Target, a DUF882 domain-containing protein from Pseudomonadota: MSPYAPPAEKLAPPPDDGSPRTLTFFNVNTQETITSTYRRGGQYVPTELQKLSTFLVDHKSGDVIAIDPELFDILYHLQRKLGASSFEVLSAYRSPQTNAVLARMSRGVARNSLHMQGQAIDIKVPGFTPFQVRQAARELQLGGVGYYPRTGFVHVDTGPVRYW

Starting nanobody, numbered sequentially along the chain: EVQLQASGGGLVQAGGSLRLSCAASRSISSFFYMGWYRQAPGKQRELVASIFGRSAKDYPDSVKGRFAISRDNAENTVYLQMNSLKPEDTAVYYCNTASLTGESFWGQGTQVTVSS

The predicted pose of the binder on its target:
């Protein structure tokens, strides 16, 4: 990114037409799969958000948090933009303790990570390269996007629009 | 177990405002869901506002732009600010919370009456 380019502004998400919003995740840490219609008729479905939040457990600590539903909306729009059918989850919620350990072991893990707030997820998308996923996610301008080509995943979050 | 106490209802003229409160018997900081519902006589209970986690909020079209839900974790209270009230908003208003384990808790209702 050129240092002289203006900062990208967060875009309004595409209008909600009331269509069901369904996501499928494979959690690489638990080896489990979930398919969830978390929004329909223009409203979130509380029992589905609960299932998704427990599915996205910090496998190291066993802790769960209520995942920010806007994270699922970003993933839904990403799925539609790519024409994808599912996500592989490498990391989502991280307890403060888990995140602190990771931050000591890696310069790529922020001590105040949005993963600790249930606002971030690290993904692969079957059938698409990490580069394709990054480009599609960046074009949404709905949050932060991190690119990790060596390990082959993309970070997506509900925070300010920023890329790395 | 969570006890919920809704309050703040009353009689108000059309175009007026009311603020409903839902006090919880213990900390609400870990609750994934808090919601406000209403029920008019002879009608089914309907959702009018919900808040998920920290700040994700949902409203039906009938109240969007007029109603606002918020939570105050220090006070263990969820609020419903109701502006530009219409006679159609007349109902008993209930608050509800749900845990990540699936348990659902309901408060006693508070009557809101909007006169024309």

All structures and binding effects below came from computation rather than measurement.

## Candidate 1

Once L100W was introduced in CDR3, the nanobody became a weaker predicted binder. Its leucine had packed against target Q50, V64 and I65, with a backbone hydrogen bond to Q50. The tryptophan variant could not be placed reliably, leaving the cause unclear, and the starting design remained the incumbent.

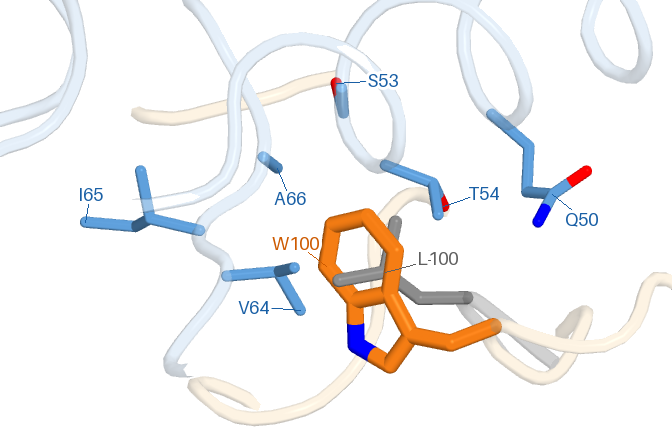
L100W near target Q50, V64 and I65, with the old side chain gray, the new one orange and target residues blue. In every panel, a dashed line is a polar contact in that particular model; the text follows the consensus of the predictions, so the two can differ.

## Candidate 2

Per the model, D58E in CDR2 probably impaired recognition of the target. The aspartate had formed a salt bridge with target R39, packed against Q43 and Y44, and hydrogen-bonded to the Y44 backbone. Glutamate kept the charge and added a methylene, yet gave no dependable pose in this background.

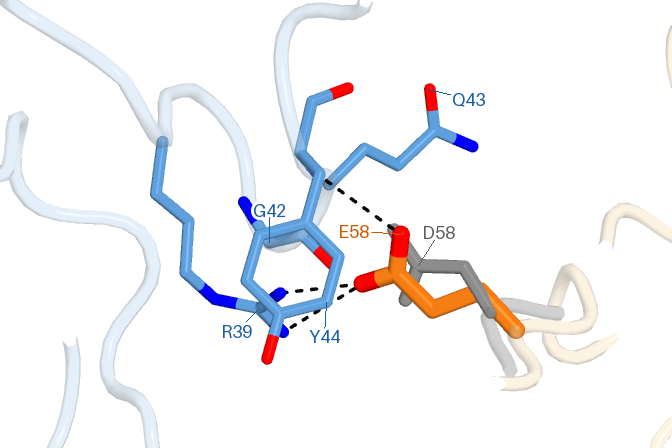
D58E beside target R39, Q43 and Y44.

## Candidate 3

Y33H + D58E against the incumbent: the predicted binding advantage went to the incumbent. In CDR1, Y33 had rested on target P46. The variant's placement was uncertain, and since D58E had already lost alone, little could be learned about the histidine.

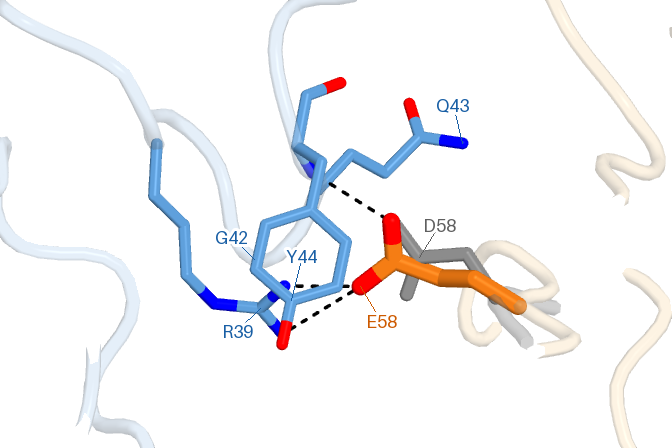
D58E with target R39, G42, Q43 and Y44.

## Candidate 4

With F32V in CDR1, predicted binding became neither tighter nor weaker. Phenylalanine had touched target P46 and A66, whereas the smaller valine reached only A66. Binder F52 traded target Y44 and P46 for Q50 and A66, perhaps compensating, and binder R54 lost its hydrogen bond to target Q119. The edit was not kept.

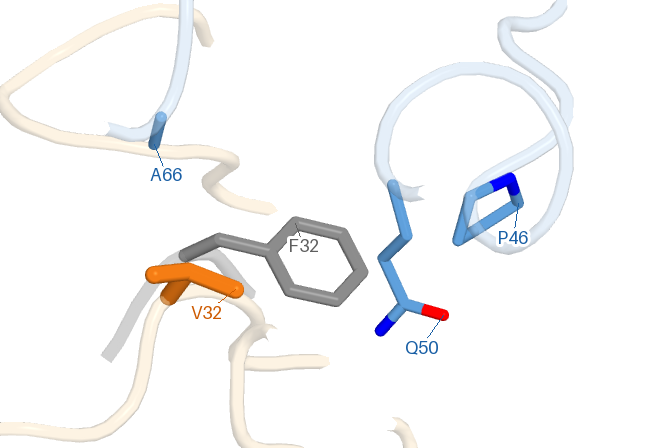
F32V near target P46, Q50 and A66.

## Candidate 5

Per the model, F52I + S99T probably left recognition intact. In CDR2, isoleucine kept the phenylalanine's contacts with target Y44, L49 and P69 but missed P46, suggesting that another hydrophobic side chain could serve here. In CDR3, threonine only grazed target Q50, as serine had. Binder F32 gained target L49, while the salt bridge to R39 and binder L100's packing on Q50 disappeared. The incumbent stayed.

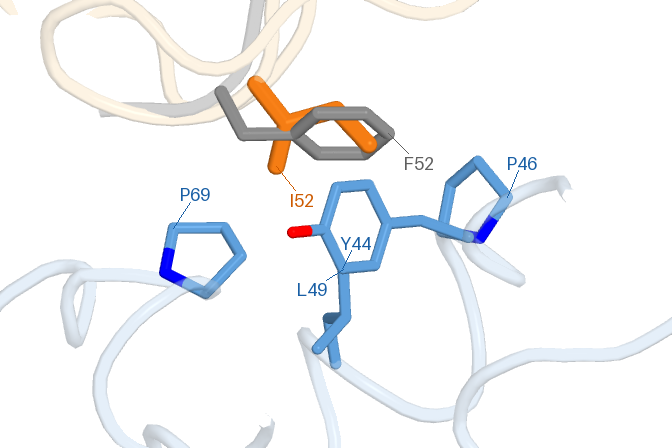
F52I among target Y44, P46, L49 and P69.

## Candidate 6

D58V + L100Y against the incumbent: predicted binding favored the incumbent by a wide margin. Valine removed the carboxylate facing target R39, and tyrosine put a larger, more polar group where leucine had met target V64 and I65. No credible pose emerged, and the edits' effects could not be separated.

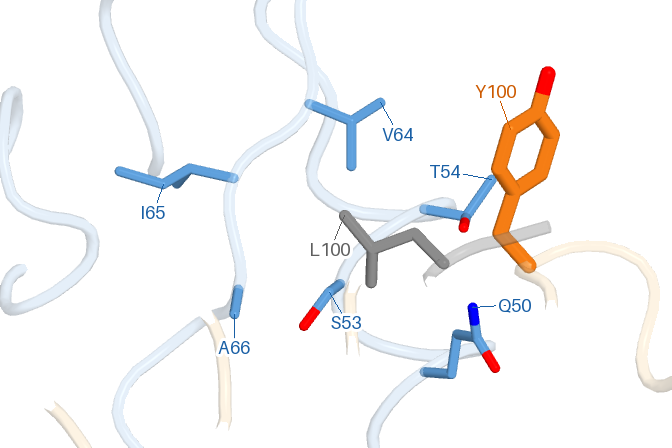
L100Y near target Q50, V64 and I65.

## Candidate 7

Once F32Y + D58W was introduced, the nanobody became a much weaker predicted binder, with no reliable placement. Tyrosine added a hydroxyl to the ring that had touched target P46 and A66. Tryptophan replaced a small acid with a bulky ring, plausibly a poor match for the polar site by target R39 and Q43.

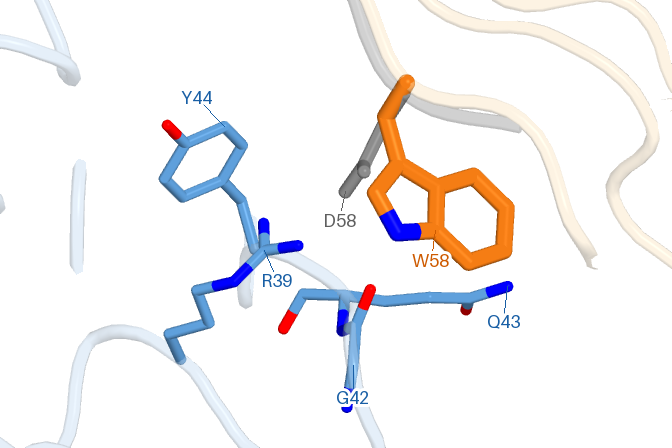
D58W laid onto the incumbent's pose, beside target R39, Q43 and Y44.

## Candidate 8

Per the model, F52G + S99D probably impaired recognition severely. Glycine removed the side chain that had covered target Y44, P46, L49 and P69, while aspartate placed a charge near target Q50. Either could have contributed, and the pose was too uncertain to show new contacts.

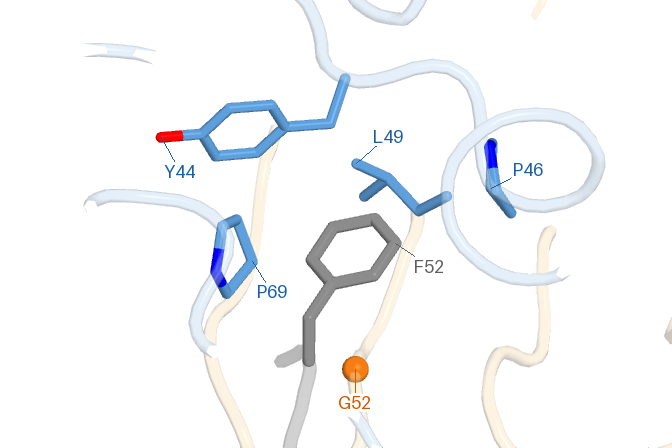
F52G among target Y44, P46, L49 and P69.

## Candidate 9

F32Y + D58N against the incumbent: predicted binding was a tie, so neither edit was kept. Tyrosine exchanged target P46 for Q50 and retained A66. Asparagine gave up the salt bridge to target R39 but preserved the Q43 and Y44 packing and the bond to the Y44 backbone. Binder R54 swapped a hydrogen bond to target Q117 for a salt bridge with D68, and binder Y59 gained a backbone hydrogen bond to Q43.

Candidate 7 differed only at position 58, so its large loss pointed to the tryptophan. Hydrogen bonding there seemed more important than charge.

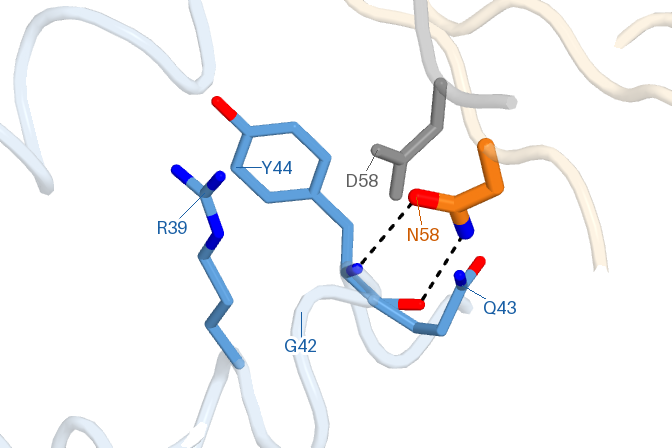
D58N beside target R39, Q43 and Y44.

## Candidate 10

With Y33D + F52I, the nanobody became a far weaker predicted binder and lacked a trustworthy pose. Isoleucine had been tolerated in candidate 5, so suspicion fell on the aspartate, which replaced a ring with a charge against nonpolar target P46. It was not tested alone, however.

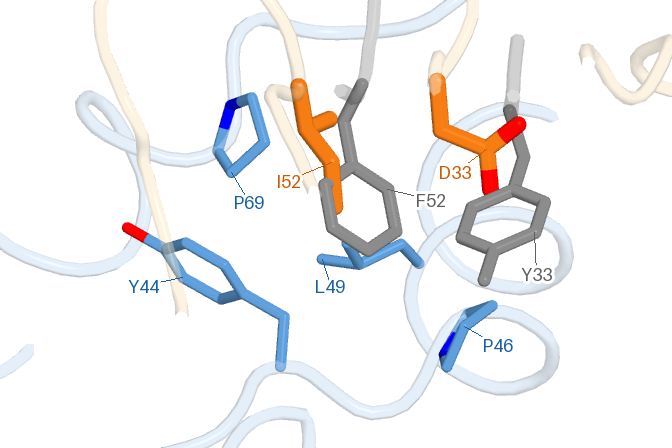
F52I + Y33D near target Y44, P46, L49 and P69.

## Candidate 11

Per the model, D58E + A98L probably enhanced recognition. Glutamate reproduced the aspartate's contacts with target R39, Q43 and Y44. In CDR3, alanine had made no lasting contact, whereas leucine reached target P46 and T47. Binder R54's bond to target Q119 and binder L100's packing on Q50 were lost.

Because D58E alone had ranked worse, the gain appeared to come from leucine covering more of the target helix. Both edits passed into the new incumbent.

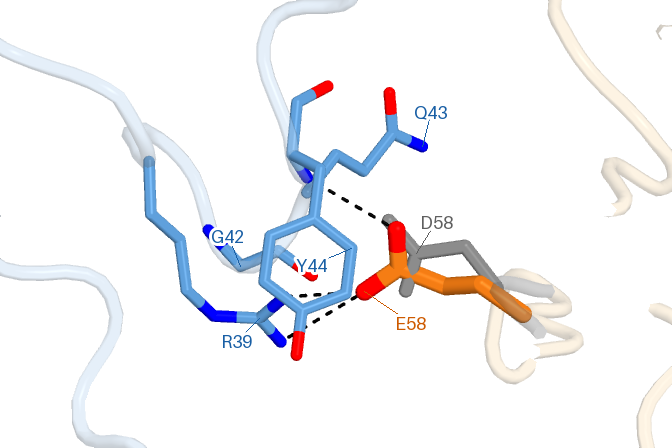
D58E with target R39, Q43 and Y44.

## Candidate 12

F32V + Y33I against the incumbent: the incumbent had the advantage in predicted binding. In this background F32 touched target L49, Q50 and A66, and valine let go of A66. Isoleucine still met target P46, as tyrosine had, but binder F52 lost that contact. Thinner CDR1 packing may have contributed.

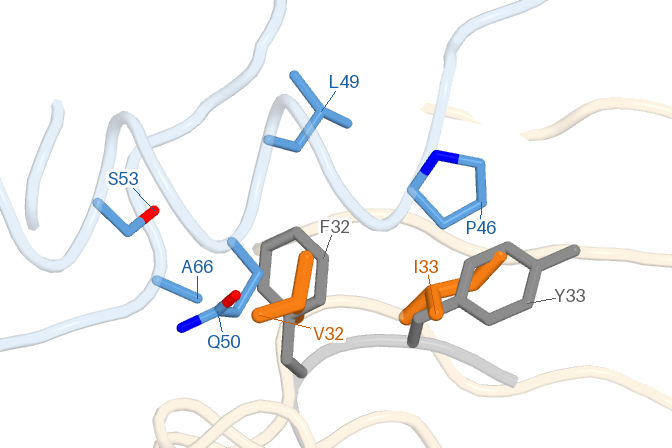
F32V + Y33I near target P46, L49, Q50 and A66.

## Candidate 13

Once L100W was introduced into the incumbent, it became a tighter predicted binder, and the edit was kept. Leucine had been touching target V64 and A66. The broader indole retained these, added S53 and I65, and preserved the backbone hydrogen bond to Q50.

The same edit had lost in candidate 1, before D58E + A98L. That pair may have settled the binder into a position where the large ring could span the target's helix and neighboring loop.

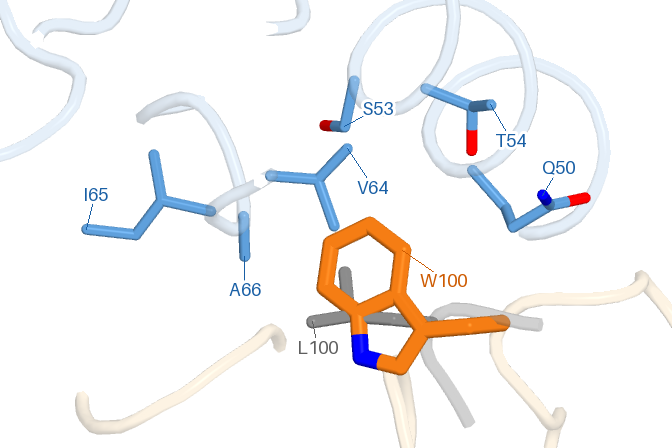
L100W among target Q50, S53, V64, I65 and A66.

## Candidate 14

Per the model, F32V + Y33H probably improved recognition, and this variant became the incumbent. Valine kept only target Q50, releasing L49 and A66, while histidine took over the tyrosine's contact with P46. Binder F52 moved from target Y44 and P46 to Q50 and A66, and binder framework residue L47 gained a backbone hydrogen bond to target Q43.

Candidate 12 had also carried valine, but lost with isoleucine at 33. A flat ring may suit the target proline better, although W100 had arrived in between and the contacts did not settle the cause.

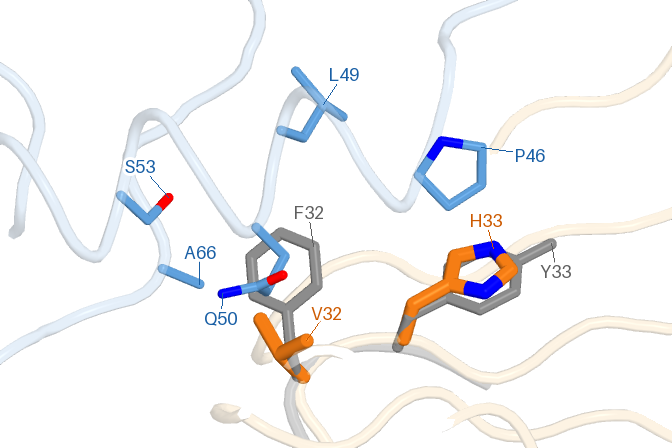
F32V + Y33H near target P46, L49, Q50 and A66.

## Candidate 15

L98H + S99D against the incumbent: predicted binding strongly favored the incumbent. Leucine had packed against target P46, T47 and Q50, whereas histidine merely brushed Q50. Aspartate, like serine, hardly engaged Q50, and binder L47's bond to target Q43 vanished. Lost hydrophobic packing was a plausible cause, though S99D had also appeared in the large loss of candidate 8.

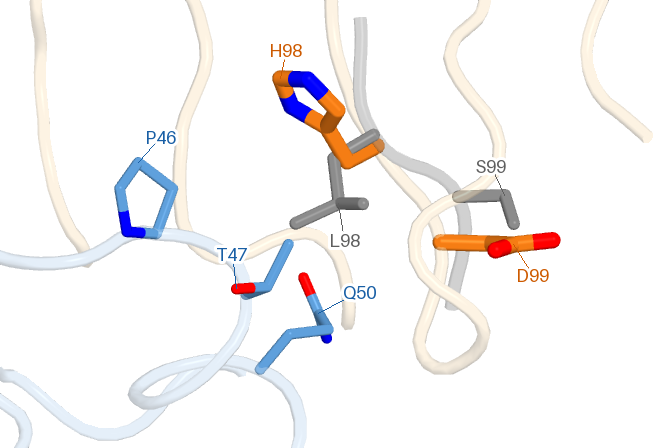
L98H + S99D near target P46, T47 and Q50.

## Candidate 16

With G53R + G102N, the nanobody became a much weaker predicted binder. The glycines, in CDR2 and CDR3, had lain at the edges of target A66 and Q50, respectively. Side chains may have crowded the interface or restricted the loops, but no reliable pose was available to check.

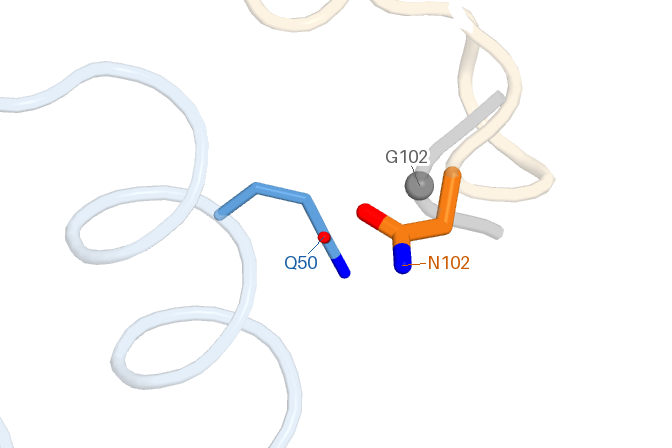
G102N laid onto the incumbent's pose, near target Q50.

## What the predictions favored

Candidate 14 was the best overall. It carried F32V + Y33H + D58E + A98L + L100W, had a confidently modelled interface, and was predicted to bind far better than the start.

Final nanobody: EVQLQASGGGLVQAGGSLRLSCAASRSISSFVHMGWYRQAPGKQRELVASIFGRSAKEYPDSVKGRFAISRDNAENTVYLQMNSLKPEDTAVYYCNTLSWTGESFWGQGTQVTVSS

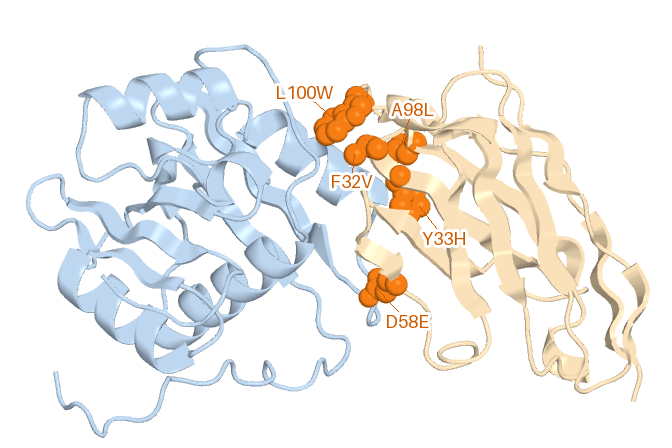
The final complex, with the target pale blue, the binder pale orange and the side chains changed from the start as orange spheres.

The predictions favored hydrophobic coverage of the target helix around P46 to S53 and of the V64 to A66 loop. On the binder, that meant leucine at 98, phenylalanine or isoleucine at 52 against target L49 and P69, and tryptophan at 100 once E58 and L98 were present. Position 33 did best with a ring against target P46, while 32 tolerated several side chains. Position 58 suited a modest polar side chain that could bond to the target's Y44 backbone, with an acid also pairing with R39.

Changes to avoid, all seen only in paired edits, were tryptophan or valine at 58, aspartate at 33 or 99, glycine at 52, histidine at 98, and replacement of the glycines at 53 and 102. Background mattered too, since edits that lost on the starting nanobody ended up in the best predicted design.